Side-chain requirements for a minibinder against FliN

This site on FliN, a bacterial flagellar motor switch protein, poses a mixed chemical problem. A strand offers backbone groups for hydrogen bonding, while hydrophobic side chains on and around a neighboring helix lie close to charged ones. A binder has to cover the nonpolar surface without stranding polar groups away from water.

The target sequence is MDSTQTAMRSESGTPFTSVPIEITVSVGRARPLVRELLQLAEGSVLSLDKQLDDPVELYVGEKLIGIGVLEVVEGDGQGQLAVRLTEVVDLQSPS

The starting minibinder, of 64 residues, is SDPEDYYVDIDITLIITPGGLFIYLSVDEVELDDDDEELYEKVEKKLKKIKKEFKNFNIEVEIS

Predicted structure:
Amino acid sequence: MDSTQTAMRSESGTPFTSVPIEITVSVGRARPLVRELLQLAEGSVLSLDKQLDDPVELYVGEKLIGIGVLEVVEGDGQGQLAVRLTEVVDLQSPS
Amino acid sequence: SDPEDYYVDIDITLIITPGGLFIYLSVDEVELDDDDEELYEKVEKKLKKIKKEFKNFNIEVEIS
């Protein structure tokens, strides 16, 4: 057993009590003028630099875990945001 | 030039947790000129007001 020892990277007890997982998805960027930002009000619209069909990256912390596409799932006329995974990174590979 | 005529980048991120979905807004501090503290304070106050008014959307705001 020479170098595979590093595969045991989690804290003790992690599988049972698991650290709360936060998945972050970069949706896009808005580039308003400062005066437009200061004037934002209810009903204002911020344009993003991405299209709905553009791929998005999913992260846990700084680690990329997958690629997906944003979707709006039908609800009672409100729509809900969802992410459809198109690629999943092999999380068991050591870096 | 007028500081309010500059663009500012706002990165929009979703944070998915077992407790819910949060919308994270990150404003790039480098775009805010250090020589204009009054403008920085106006922007900061505006972002805090947005967070407070839109509690139902679980918005988090940061200047970085």
């Amino acid at each position: 057993m020479d170098s595979t020892q590093t595969a045991m990277r989690s804290e003790s007890g992690t599988p049972f009590t698991s650290v709360p997982i936060e998945i972050t998805v970069s949706v896009g960027r808005a580039r308003p003028l400062v005066r437009e930002l200061l004037q934002l009000a209810e009903g204002s619209v911020l344009s993003l630099d991405k299209q709905l069909d553009d791929p998005v990256e999913l992260y846990v912390g700084e680690k990329l875990i997958g690629i997906g596409v944003l979707e709006v799932v039908e609800g009672d006329g409100q729509g809900q945001l969802a992410v459809r995974l198109t690629e999943v990174v092999d999380l068991q590979s050591p870096s | 030039s007028d500081p309010e005529d500059y663009y500012v980048d706002i990165d929009i991120t979703l944070i998915i947790t077992p407790g819910g979905l949060f919308i994270y807004l990150s404003v790039d501090e480098v775009e805010l000129d250090d020589d204009d503290e009054e403008l920085y304070e106006k922007v900061e106050k505006k972002l805090k007001k947005i967070k407070k008014e839109f509690k139902n959307f679980n918005i988090e705001v940061e200047i970085s």

Initially, the binder's first strand pairs with the target from I23 to A30, its N-terminal loop follows target R31 to R35, and its helix meets target V34, L38, L40 and E42. All structures and binding changes here come from a computational model that evaluates predicted interfaces, and none is measured. Each trial modifies the best design so far, called the reference, and replacements always refer to the binder.

Trial 1, D33P+F57K, changes two loop residues with no lasting target contact. This variant's predicted binding is stronger than that of the starting design, and both replacements are kept. Neither new residue steadily engages FliN in this model, though binder Y7 gains contact with target P32 and binder V8 with target L37. Proline may stiffen its loop, but the contacts do not explain the gain.

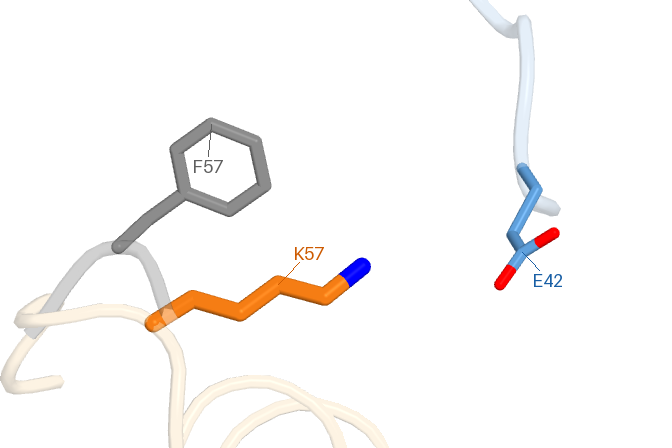
F57K near target E42, with the old side chain gray, the new one orange and the target residue blue. Here and below, any dashes link polar atoms that lie close in one sampled model; the text counts only contacts that most of the models share.

In trial 2, D2N+I12V+I15V, binder D2 starts without a partner, I12 lies against target V27, R29 and L48, and I15 against target E22. The computed strength of binding persists, and the reference stands. Binder V12 loses target R29 but retains its backbone hydrogen bonds, while V15 adds target T24. Valine, branched like isoleucine, probably suits this strand equally well.

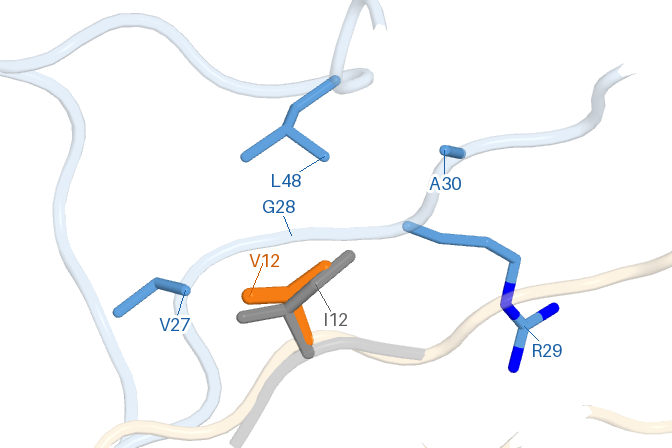
I12V with target V27, G28, R29, A30 and L48.

Trial 3 introduces D2N+T13N+Y24R, where only the first-strand threonine has a steady partner, target T24. The predicted consequence is strengthened binding, and all three replacements enter the reference. Binder N13 still touches target T24, and R24, on the binder's second strand, forms a salt bridge with target E22. That charge pair is a plausible contributor, although it is not tested alone.

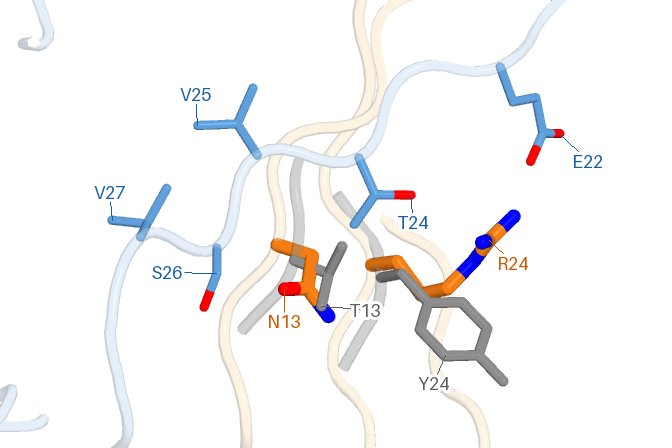
T13N+Y24R with target E22 and T24 to V27.

Trial 4, E44L+I50L+E62V, alters two uninvolved glutamates, in the binder's helix and third strand, and a helical isoleucine resting on target L40. Modelled binding is stronger than that of the reference, so the set is carried forward. Binder L50 keeps the same partner, L44 and V62 have none, and binder Y6 and L39 gain packing against target V34. The helix may sit better, but no single replacement can take the credit.

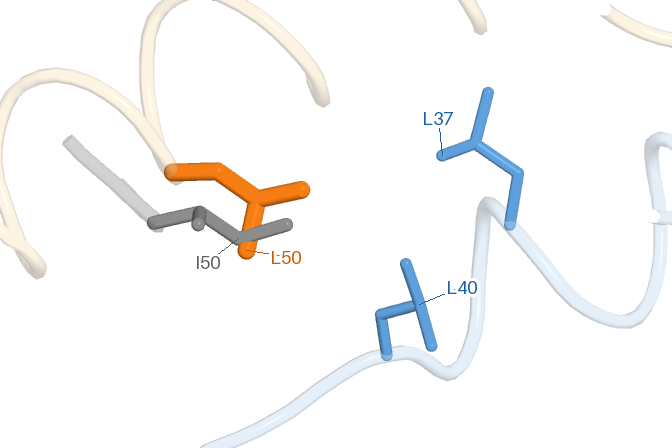
I50L beside target L37 and L40.

In trial 5, L21I+L50H, the original leucines touch target L81 and L40, respectively. The predicted strength of binding shrinks, and the pair is dropped. Binder I21 only grazes target L81, while H50 still meets target L40 and adds a hydrogen bond to its backbone. Looser packing from the second strand, or a polar ring against a hydrophobic surface, may outweigh that bond.

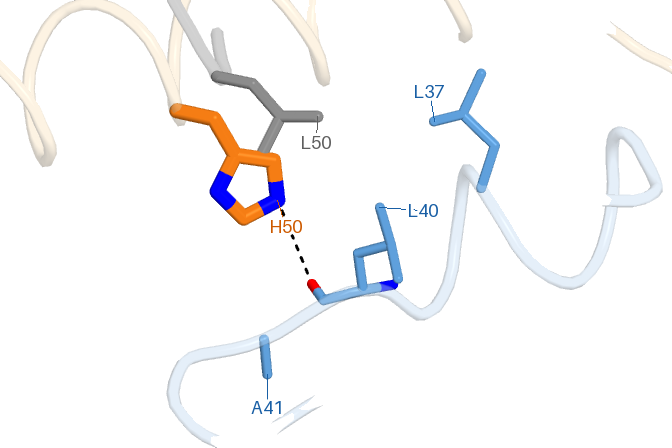
L50H with target L37, L40 and A41.

Trial 6 combines I12M+N13T+K46E. Binder I12 contacts target V27, G28 and L48, and N13 target T24. From the binder's helix, K46 lies across target L37, L38 and L40 and hydrogen bonds to the backbone of the latter two. The computed consequence is weakened binding, so nothing is kept. Binder M12 preserves strand pairing and T13 shifts to target V25, but E46 touches only target L38. Glutamate cannot donate lysine's hydrogen bonds, which likely contributes.

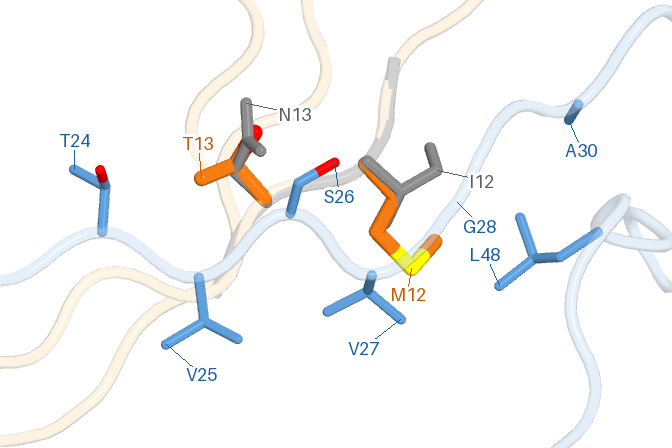
I12M+N13T with target T24 to G28, A30 and L48.

Trial 7, D11T+R24G, replaces the residues that form salt bridges with target R29 and E22, respectively. This variant is predicted to bind more weakly than the reference and is set aside. Binder T11 merely brushes target S26, G28 and R29, and G24 has no partner. The lost charge pairs may be responsible, and glycine could also loosen the binder's sheet.

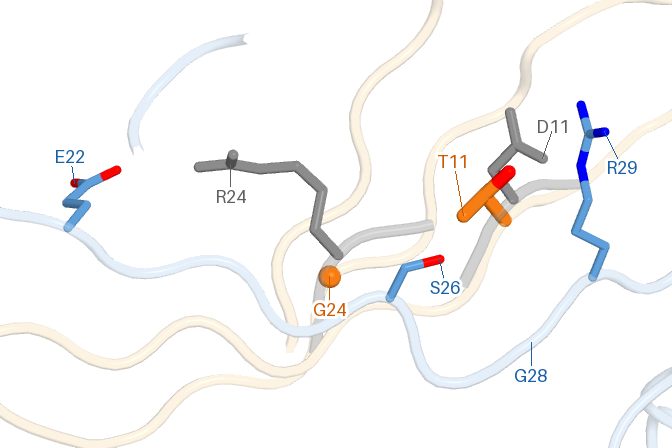
D11T+R24G with target E22, S26, G28 and R29.

In trial 8, E4R+N13Q+L14K, binder E4 initially pairs with the charge of target R35, N13 touches target T24, and L14 nestles against target V27 and L81. Modelled binding strength falls, and the reference is retained. Binder R4 disengages, Q13 keeps its neighbor, and K14 loses target V27 while holding its backbone bond to target V25. Placing a charge among hydrophobic side chains is a likely cost.

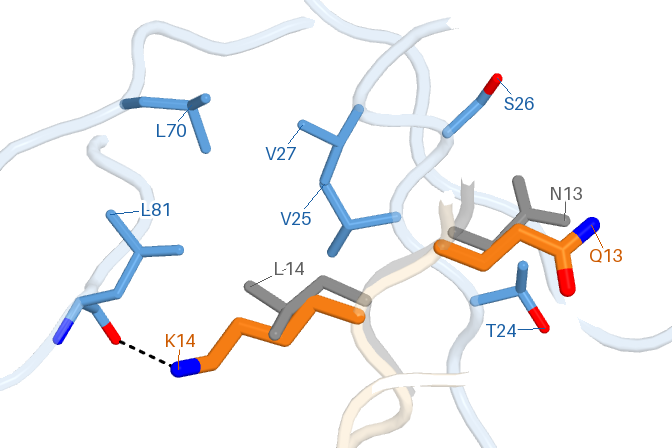
L14K+N13Q with target T24 to V27, L70 and L81.

Trial 9, P3M+L14V+K57Y, changes that same leucine, a loop proline contacting target V34 and R35, and a lysine that now forms a salt bridge with target E42. The predicted consequence is preserved binding, with no change of reference. Binder M3 meets target R35 and L38, V14 keeps only its backbone bond, and Y57 scarcely reaches target E42. Position 14 thus seems to accept reduced packing more readily than a charge.

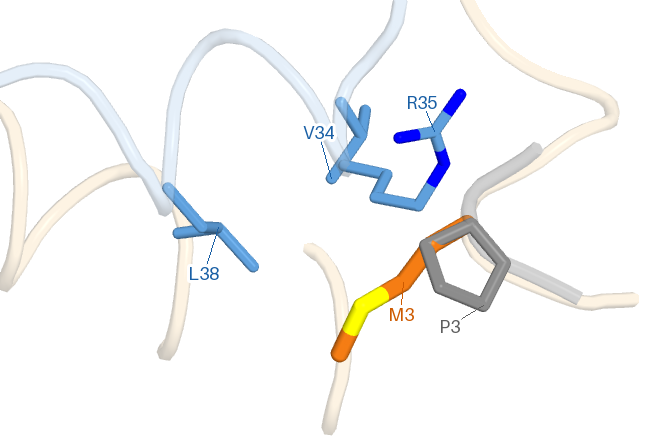
P3M with target V34, R35 and L38.

Trial 10, K46M+L47K, alters the lysine bonded to the target backbone and its helical neighbor, which rests on target L37. Computed binding is weaker than that of the reference, and neither replacement survives. Binder M46 covers target L37 and L38 without the hydrogen bonds or the target L40 contact, and K47 finds no stable partner. Either the missing amino group or the missing leucine could account for this.

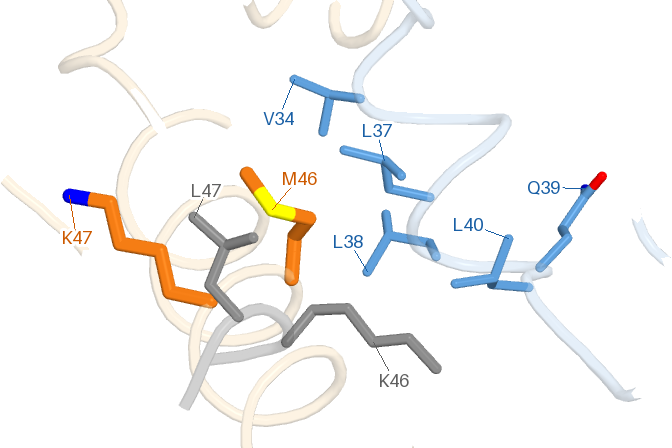
K46M+L47K with target V34 and L37 to L40.

In trial 11, P3Y+I12V+N13H, the proline starts against target V34 and R35, the isoleucine against target V27, G28 and L48, and the asparagine against target T24. Predicted binding strength holds, as does the reference. Binder Y3 meets target V34 and L38, V12 stays paired, and H13 adds target S26. The salt bridge from binder R24 to target E22 disappears, suggesting that it is dispensable or compensated here.

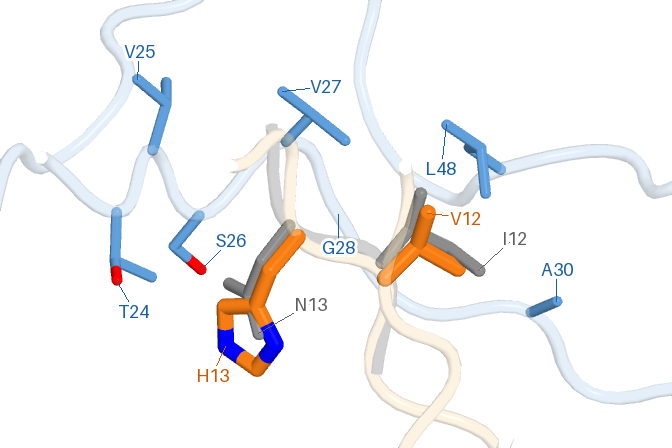
I12V+N13H with target T24 to G28, A30 and L48.

Trial 12, E4L+Y7V, replaces the glutamate paired with target R35 and a loop tyrosine lying on target R31 and L33. The modelled result is preserved binding, and the pair is not adopted. Binder L4 makes backbone bonds to target V34 and R35, while V7 retains only target R31. Binder D5 takes up the salt bridge, so the loop appears able to exchange one contact for another.

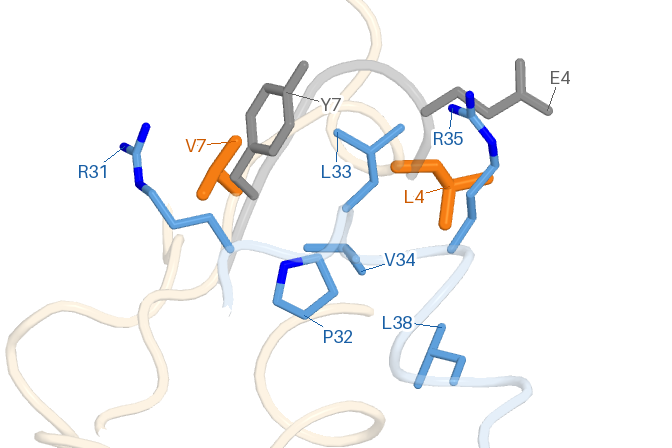
E4L+Y7V with target R31 to R35 and L38.

Trial 13 makes P3Y+T17S+E31A. Binder P3 contacts target V34 and R35, T17 skims target I21 and E22, and E31 has no regular partner. Predicted binding is on par with that of the reference, which remains in place. Binder Y3 hardly reaches target V34, and S17 and A31 stay peripheral, suggesting that the proline's contacts contribute little.

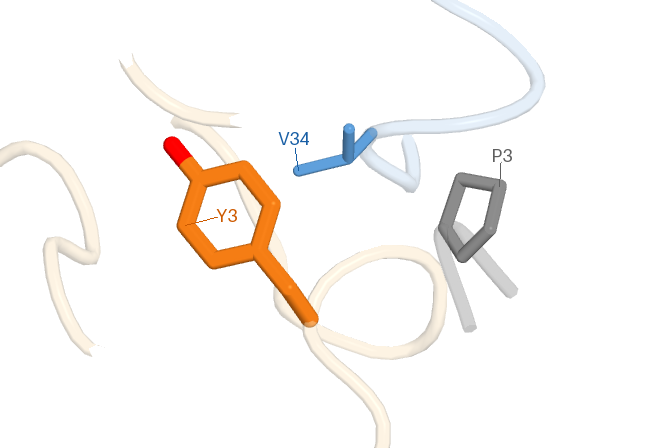
P3Y near target V34, with the old binder overlaid on the new pose.

Trial 14, E4R+K42R, changes the acidic partner of target R35 and a helical lysine in marginal contact with target L38. The computed strength of binding persists, and neither replacement is taken forward. Binder R42 settles against target L38, while R4 makes no lasting contact. Since E4R is tolerated here, L14K becomes the likelier cause of the decline in trial 8.

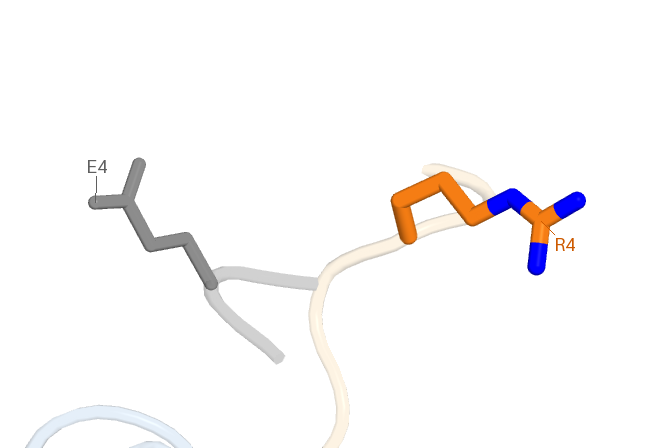
E4R, with the old binder overlaid on the new pose and no target residue near enough to draw.

In trial 15, P33F+K46W, the loop proline lightly touches target V34, and the lysine spans target L37, L38 and L40. The predicted consequence is greatly weakened binding, and the variant is discarded. Binder F33 has no steady partner, while W46 touches all three leucines but makes neither backbone hydrogen bond. Bulk apparently cannot substitute for those bonds, though losing the proline may add to the damage.

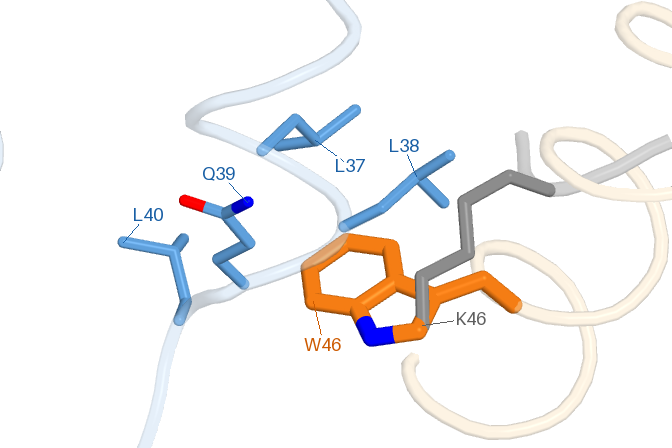
K46W with target L37, L38, Q39 and L40.

Trial 16, I12T+K46W+L50F, changes that lysine together with the isoleucine on target V27, G28 and L48 and the leucine on target L40. Modelled binding is weaker than that of the reference, which stays. Binder T12 remains paired, F50 loses its contact, and W46 hydrogen bonds to target L38 alone. Every replacement tried at position 46 loses the bond to the target L40 backbone, a plausible common cause, although none is tested in isolation.

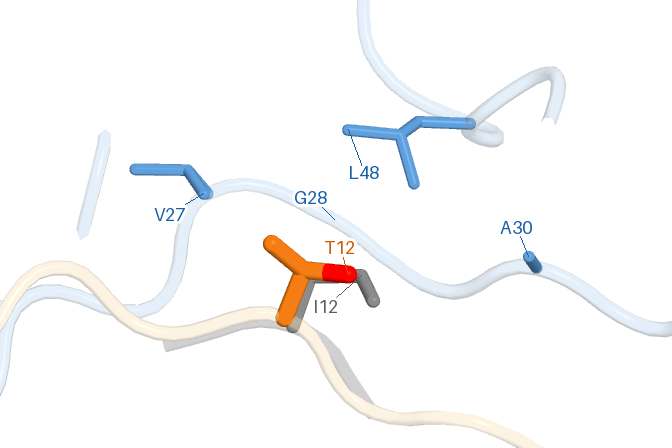
I12T with target V27, G28, A30 and L48.

Trial 17, I12V+N13D+I15V, alters first-strand residues that together touch target E22, T24, V27, G28 and L48. Predicted binding strength is maintained, and the reference is unchanged. Binder V12 keeps its backbone bonds, D13 stays on target T24, and V15 retains only target E22. Modest losses of packing seem acceptable while the strands remain paired.

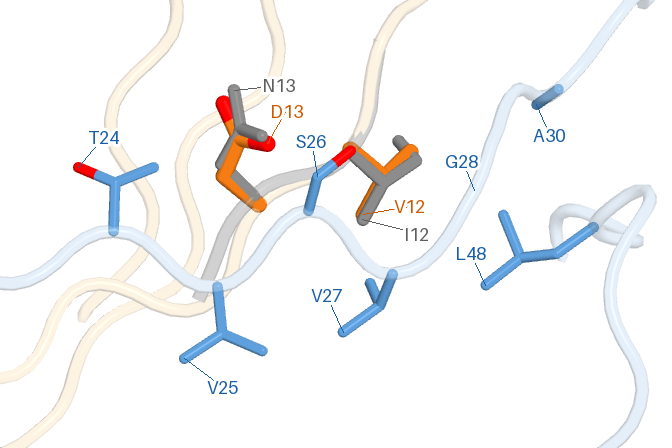
I12V+N13D with target T24 to G28, A30 and L48.

The best design overall is the one from trial 4, carrying D2N+T13N+Y24R+D33P+E44L+I50L+F57K+E62V. It is predicted to bind far more strongly than the starting design, and its interface is modelled with confidence.

Its sequence is SNPEDYYVDIDINLIITPGGLFIRLSVDEVELPDDDEELYEKVLKKLKKLKKEFKNKNIEVVIS

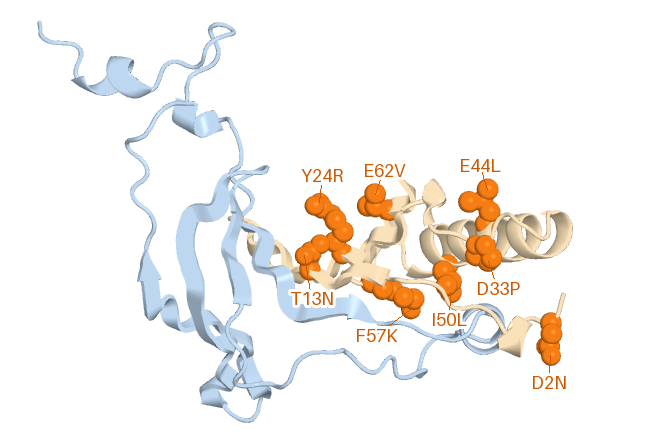
The final complex, with the target pale blue, the binder pale orange and side chains that differ from the start as orange spheres.

The predictions favor a binder strand that pairs through positions 10, 12, 14 and 16 with the target backbone from I23 to A30, presenting aliphatic side chains to target I23, V25, V27, P32, L48 and L81. Valine is tolerated at binder positions 12, 14 and 15. Complementary charges flank this strand, with binder D9, D11 and R24 facing target R31, R29 and E22. On the binder's helix, the favored arrangement is lysine at 46, lying across the target leucines and bonding to their backbone, with leucines at 47 and 50 against target L37 and L40.

Binder positions 3, 4, 7 and 13 appear permissive. With the caution that replacements are always assessed in groups, the predictions argue against replacing binder K46, placing charged or polar side chains at 14, 47 or 50, and removing the charges at 11 and 24 together.